# Substitutions in a minibinder against Azospirillum acyl carrier protein

The target was an acyl carrier protein from Azospirillum, or possibly one domain of it.

Target sequence: MSRKEMVLGTVVCAIRAYLGNDSASLTGDTRLEEAFGIDSTEMVCIVVDLEKELGISLKGMKFSILQTPDDLVAAILDRMPTAVA

Starting design, an 88-residue minibinder: NSINVTFEELEIILKIEEKELVEAIETIFSGLGMEEDAENNVDLAEMQFSDFFRSLEEYKKNGEDVQELAEIIKGKIEVLIDYIKSFL

A model of the two together, with the target as the first chain:
């Protein structure tokens, strides 16, 4: 399983937990506002939850580009440390 | 205690609050040399207030309760402010 796929799984779980629906139909390209009515306030809540779960900071990310789970994955991967000596 | 807010009063209040919040973000973050964070948090604030104005029009069109909307928006503004403060 790729690093991207593992992060996507984490993102989907966080969104499902926020929605209170463990069975919510989500793919990486699901438009969250259109599909579930997730507004920008709810996106802030999801981002804060992901920061806590992953132990990273997502500060500096633009919320205007966050439409899908894949957008969150890209922001997370950009801020996760790579293997370092 | 008098009558609660009208849609027109809520709209005016939200326009003032948006302006004051944007000015505060720019002043505080730019004063700390955090220009990119200032830009990003202004964008977030403007995006959320755009959502609030859209909700206001939908509630008005559907004859929904403006006092309910005002409470919802108040809670959302509190979340936004807490998030922005977390940068500091």
């Amino acid at each position: 399983m790729s690093r991207k796929e593992m992060v996507l799984g984490t993102v989907v779980c966080a969104i499902r937990a926020y929605l209170g629906n463990d069975s919510a139909s989500l793919t990486g390209d699901t438009r969250l506002e259109e599909a579930f009515g997730i507004d920008s306030t709810e996106m802030v809540c999801i981002v804060v939850d992901l920061e806590k779960e992953l132990g990273i900071s997502l500060k500096g990310m633009k919320f205007s580009i966050l439409q899908t789970p894949d957008d969150l994955v890209a922001a997370i991967l950009d801020r996760m440390p790579t293997a370092v000596a | 205690n008098s009558i609660n807010v009208t849609f027109e009063e809520l709209e005016i209040i939200l326009k003032i609050e948006e302006k004051e919040l944007v000015e505060a973000i720019e002043t505080i973050f730019s004063g700390l040399g955090m220009e990119e964070d200032a830009e990003n948090n202004v964008d977030l604030a403007e995006m959320q207030f755009s959502d609030f104005f859209r909700s206001l029009e939908e509630y008005k069109k559907n004859g929904e309760d403006v006092q309910e909307l005002a409470e919802i928006i108040k809670g959302k503004i509190e979340v936004l402010i807490d998030y922005i403060k977390s940068f500091l």

The site on the target comprised E33, the stretch from D39 to E51, and L58 through S64. It mixed hydrophobic side chains (V44, C45, V48, F63) with hydroxyls and charges, and the binder faced it with helices 2 and 3. All structures here were modeled, so every binding effect is a prediction rather than a measurement.

Each variant was built on and compared with the template, the best design up to that point. Substitutions always refer to the binder.

## 1. D43E and V79I

On helix 2, D43 formed a salt bridge with target K62; on helix 3, V79 packed against target T41. The pair of substitutions was predicted to improve binding and became the template. E43 kept the bridge and added a hydrogen bond to target S64, while I79 also reached target C45. Binder Q48 lost a bond to the target S40 backbone. An extra carbon plausibly gave each side chain useful reach, though neither was tested alone.

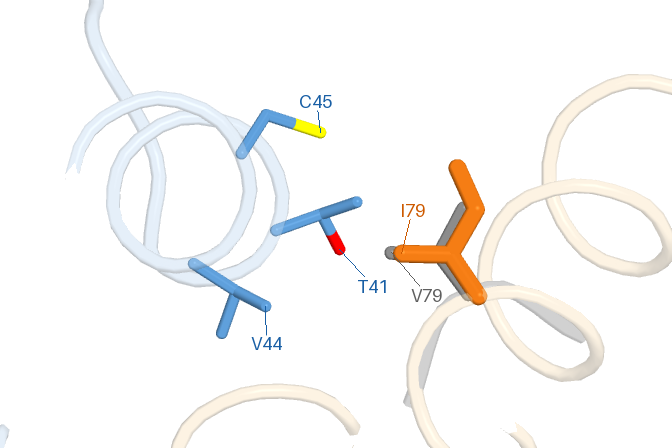
V79I beside target T41, V44 and C45, with the old side chain gray, the new one orange and target residues blue. Throughout, dashed lines are the polar contacts of just the one model drawn; the discussion ignores those that don't recur across predictions.

## 2. S50K

S50, on helix 2, had no stable contact with the target. Predicted binding was essentially unchanged, and the template stayed. K50 found no partner either, suggesting that this position lay outside the interface.

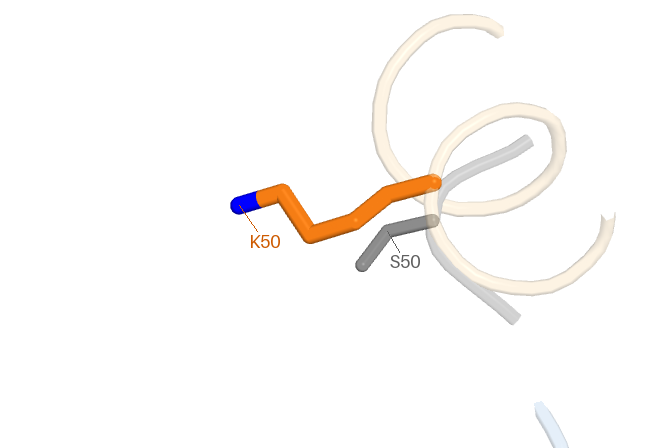
S50K, with no target residue near enough to draw.

## 3. E43M

E43 bridged to target K62 and hydrogen-bonded to target S64. Methionine here made a much poorer predicted binder and was dropped. M43 held no lasting contact, probably because an uncharged, greasy side chain could replace neither interaction of the carboxylate.

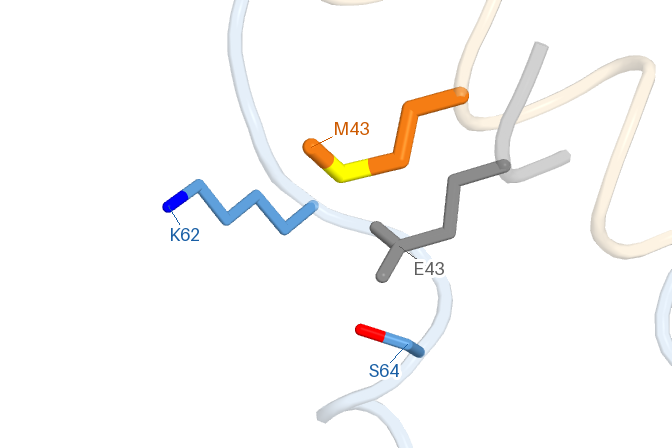
E43M with target K62 and S64.

## 4. Q48D

Q48, on helix 2, lay against target S40 and T41 and hydrogen-bonded to the latter. The variant was about equal in predicted binding and was not adopted. D48 hydrogen-bonded to both residues, including the T41 backbone. The added bonds may only have repaid the cost of stripping water from a charged group.

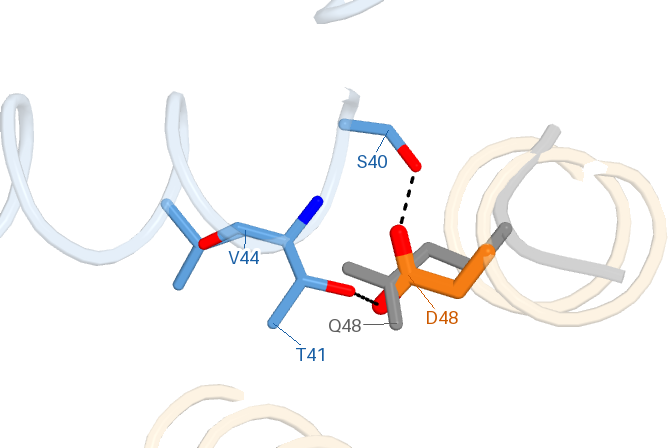
Q48D with target S40, T41 and V44.

## 5. N40M, Q48F and K76M

N40, on helix 2, hydrogen-bonded to target K62 and the G60 backbone, and Q48 touched target S40 and T41. K76, on helix 3, paired with target D39 and rested on T41. The combination was predicted to impair binding severely and was discarded. No reliable pose emerged. Making three polar contact residues hydrophobic at once may have removed what oriented the binder.

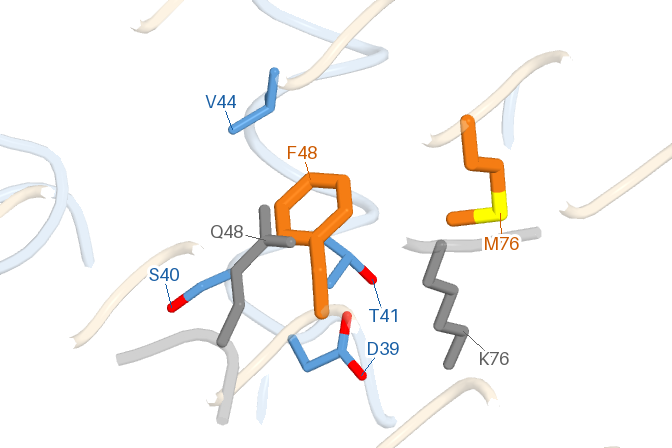
Q48F and K76M with target D39, S40, T41 and V44.

## 6. M47D, K76L and I79V

M47, on helix 2, packed against target S40, F63 and S64. K76 bridged to target D39, and I79 covered target T41 and C45. This far poorer predicted binder was rejected, and its placement was uncertain. Valine had already been workable at 79, so a charge beside target F63 or the loss of the lysine seemed likelier causes.

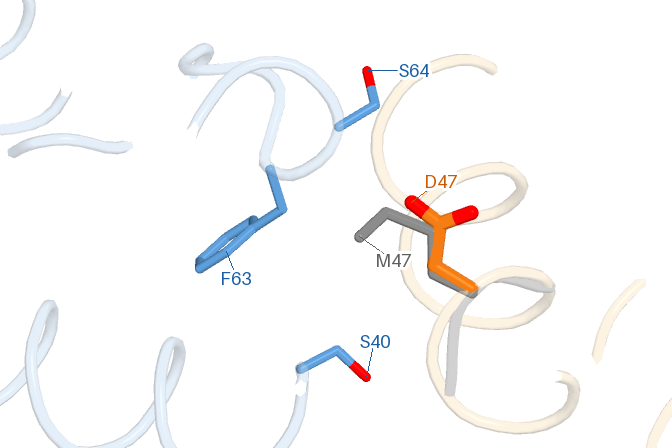
M47D, overlaid on the template's pose, with target S40, F63 and S64.

## 7. E23S, N41L and F87Y

E23 (helix 1) and N41 (helix 2) had no steady target partners, while F87, at the end of helix 3, leaned on target K59. The result was a better predicted binder and the new template. Y87 kept that packing and hydrogen-bonded to the target G60 backbone, and binder Y83 picked up packing on K59. The new hydroxyl offered a plausible explanation, but S23 and L41, though still without contacts, could have helped indirectly.

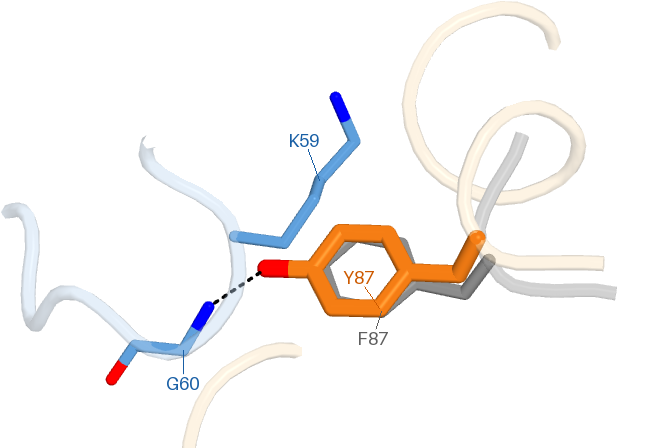
F87Y with target K59 and G60.

## 8. E43R and M47E

E43 engaged target K62 and S64, and M47 lay on target F63 and S64. Together the substitutions were predicted to impair binding greatly, so the template stood. R43 put a positive charge near target K62, E47 touched only target S40, and binder D51 lost a bond to the S40 backbone. Repulsion and lost hydrophobic packing could both have contributed.

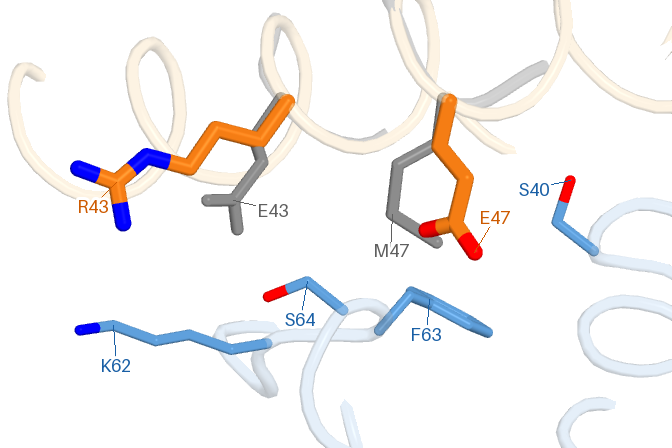
M47E and E43R with target S40, K62, F63 and S64.

## 9. L44Y and K76T

L44, on helix 2, sat against target V44 and F63, and K76 paired with target D39. The variant was a much poorer predicted binder and was set aside. With no dependable pose, the cause remained open: tyrosine may have crowded the leucine's space, and threonine could not form a salt bridge.

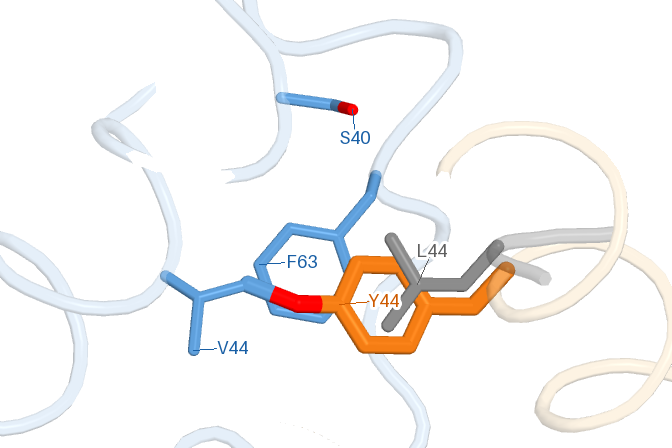
L44Y with target S40, V44 and F63.

## 10. Q48V

Q48 packed against target S40 and T41, hydrogen-bonding to T41. Valine was predicted to improve binding and was carried into the template. Binder V48 touched only target S40, so the contacts did not explain the gain. Since aspartate had made no difference, a compact side chain that shed water easily may have mattered more than hydrogen bonds.

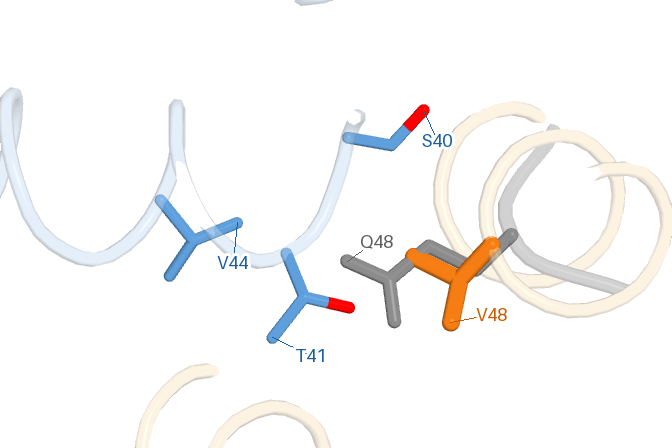
Q48V with target S40, T41 and V44.

## 11. D51Y

D51, on helix 2, hydrogen-bonded to the side chain and backbone of target S40, but lay close to the like charges of target E33 and D39. Tyrosine gave a poorer predicted binder and was not kept. Y51 merely packed on target D39, while target T41 gained contacts with binder V48 and K76 and lost one with I79. The bonds to S40 had apparently outweighed the repulsion.

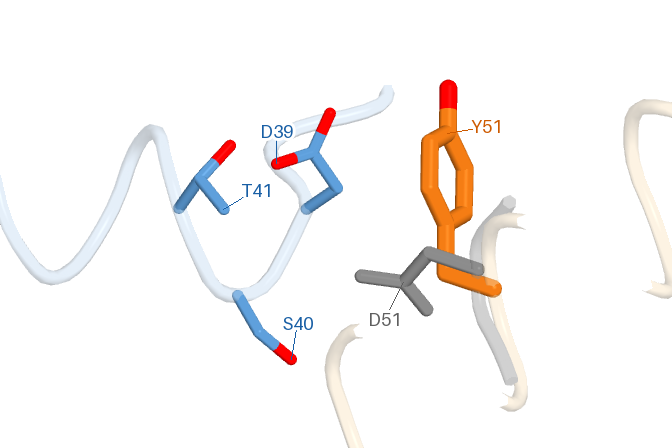
D51Y with target D39, S40 and T41.

## 12. L44M and D51Y

L44 contacted target V44 and F63, and D51 bonded to target S40. This pair was predicted to impair binding sharply and was rejected. Y51 behaved as before, but M44 touched only target F63. Binder M47 also left F63, and binder N40 lost target K62. The drop exceeded that for D51Y alone, suggesting that branched leucine fitted better than flexible methionine.

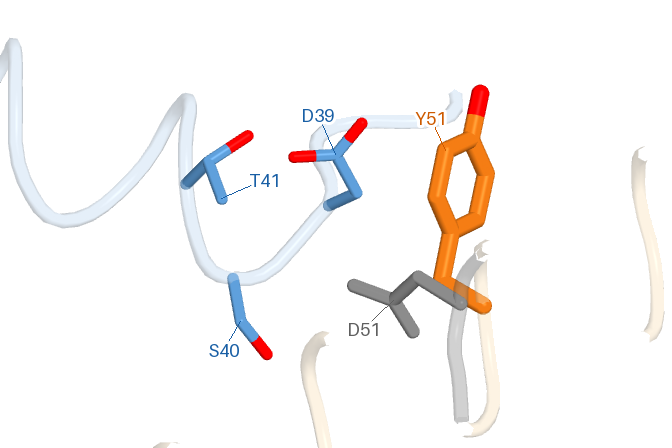
D51Y in the double variant, with target D39, S40 and T41.

## 13. L44K and F52V

L44 packed on target V44 and F63, whereas F52, also on helix 2, only grazed target T41. A far poorer predicted binder resulted, and the template remained. K44 kept the packing and bonded to the target S40 backbone, but V52 made no steady contact. Binder N40 and Y83 lost target K62 and K59, respectively. Burying a charge was probably costly, though removing the phenylalanine might also have loosened the binder's fold.

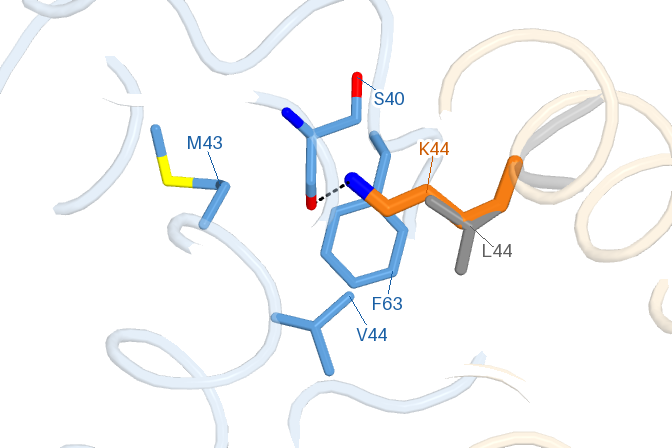
L44K with target S40, M43, V44 and F63.

## 14. E43L and L44M

E43 held target K62 and S64, beside L44 on target V44 and F63. The substitutions were predicted to impair binding heavily and were dropped. L43 had no stable partner, and M44 again missed target V44. Binder M47 and Y83 both left target F63, and binder N40 lost target K62. The salt bridge and hydrophobic center seemed to have weakened together.

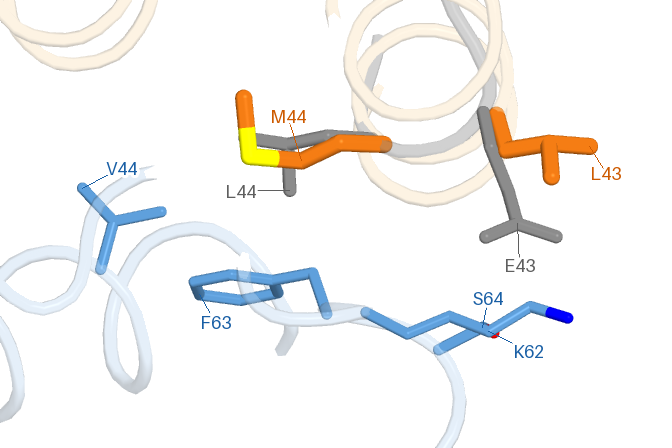
L44M and E43L with target V44, K62, F63 and S64.

## 15. M47Y, K76Q and Y87D

M47 lay across target S40, F63 and S64, K76 bridged to target D39, and Y87 contacted target K59 and G60. The variant was a much poorer predicted binder and was not adopted. Y47 retained its partners, Q76 hydrogen-bonded to target T41, and D87 bonded to target S57 while still touching K59. Several neighboring contacts shifted too. The new bonds may not have compensated for losing target D39 and the G60 backbone bond.

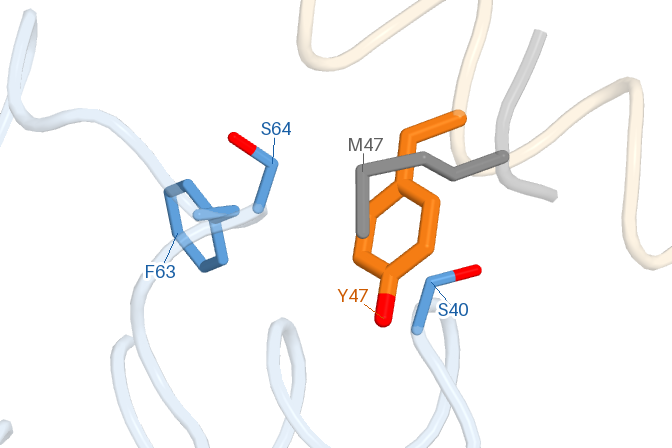
M47Y with target S40, F63 and S64.

## 16. E43L and M47H

E43 and M47 shared target S64, with E43 also on target K62 and M47 on target S40 and F63. Replacing both was predicted to impair binding greatly, leaving the template in place. L43 made no lasting contact, H47 only brushed target S40 and S64, and binder N40 lost target K62. Given the E43M result, losing the carboxylate might have sufficed.

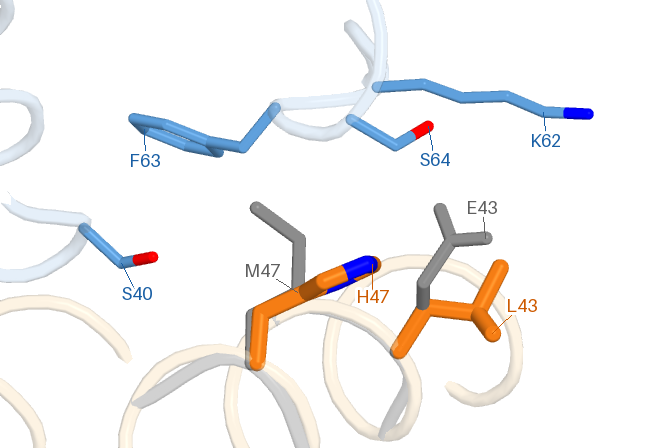
M47H and E43L with target S40, K62, F63 and S64.

## 17. K76Y, Y83A and Y87Q

Along helix 3, K76 paired with target D39, Y83 spanned target V44, V48, K59 and F63, and Y87 met target K59 and G60. This far poorer predicted binder was discarded. It had no trustworthy pose, plausibly because the helix had lost a salt bridge and two broad aromatic surfaces.

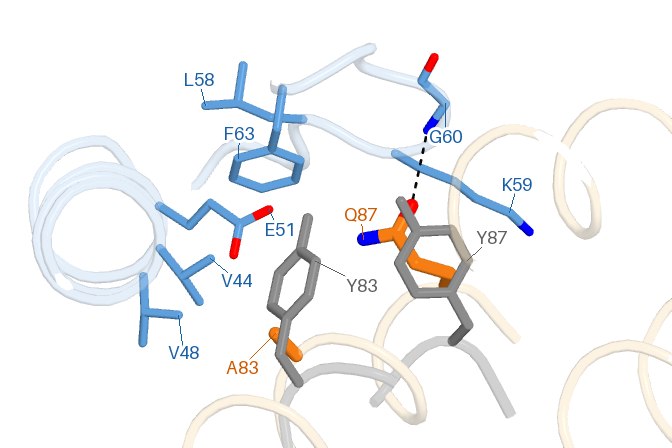
Y83A and Y87Q with target residues including V44, V48, K59, G60 and F63.

## 18. E43R, M47I and I79L

E43 bonded to target K62 and S64, M47 covered target S40, F63 and S64, and I79 touched target T41 and C45. The set was predicted to impair binding and was not retained. R43 had no steady partner, I47 kept only target S64, and L79 packed on target V44 and C45. The drop was milder than with E43R and M47E, perhaps because position 47 stayed hydrophobic or L79 compensated.

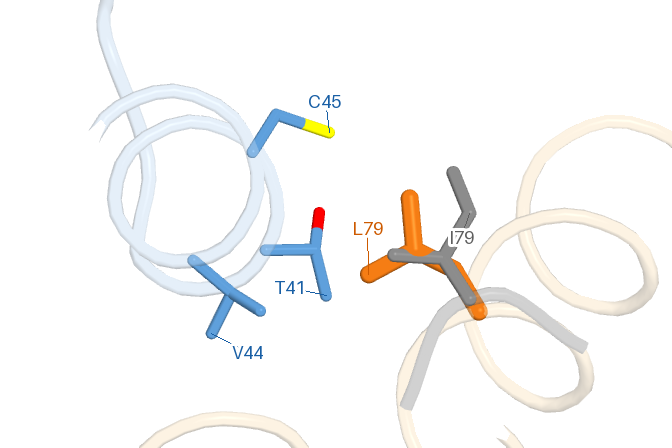
I79L with target T41, V44 and C45.

## 19. E43I, Y83E and S86Q

E43 paired with target K62, Y83 packed around target V44 and F63, and S86, on helix 3, hydrogen-bonded to target K59. The variant was a much poorer predicted binder and was rejected. It could not be placed reliably. Removing a salt bridge while bringing a charge to a hydrophobic patch was a likely cause.

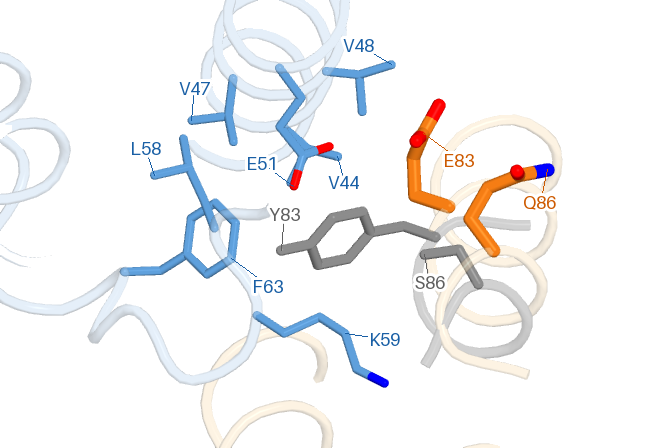
Y83E and S86Q with target residues including V44, V48, K59 and F63.

## The final design and what the target favored

The best design was variant 10, carrying E23S, N41L, D43E, Q48V, V79I and F87Y. It was a far better predicted binder than the start, with a confidently modeled interface.

Final sequence: NSINVTFEELEIILKIEEKELVSAIETIFSGLGMEEDAENLVELAEMVFSDFFRSLEEYKKNGEDVQELAEIIKGKIEILIDYIKSYL

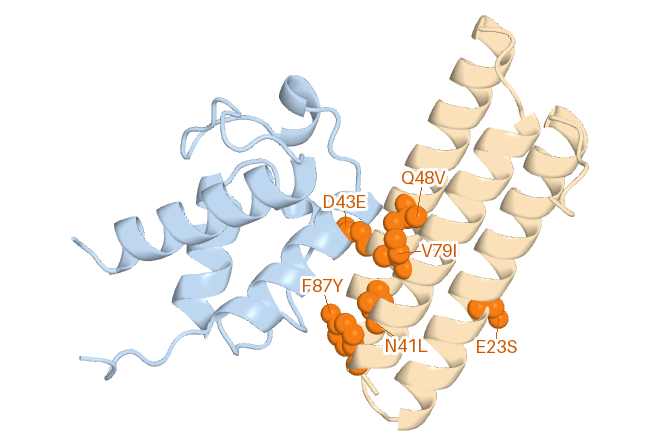
The final complex, with the target pale blue, the binder pale orange and side chains differing from the start as orange spheres.

The predictions favored a hydrophobic center, with binder L44, M47 and Y83 around target F63 and V44, and I79 on target T41 and C45. At binder position 48, small, nonpolar valine did best.

Around that center, they favored matched polar groups. The clearest cases were an acid at binder position 43 for target K62, and aspartate at 51 for target S40, despite nearby acids. Binder K76 paired with target D39, and every variant replacing it fared badly, although always alongside other substitutions. Binder N40, S86 and Y87 hydrogen-bonded to the target's K59–K62 loop, while R54, never varied, paired with target E33.

The predictions argued against hydrophobic or positive residues at binder position 43 and tyrosine at 51. On evidence from combined substitutions, they also disfavored replacing L44 or Y83, putting charge into the hydrophobic center, and trading salt bridges for neutral contacts.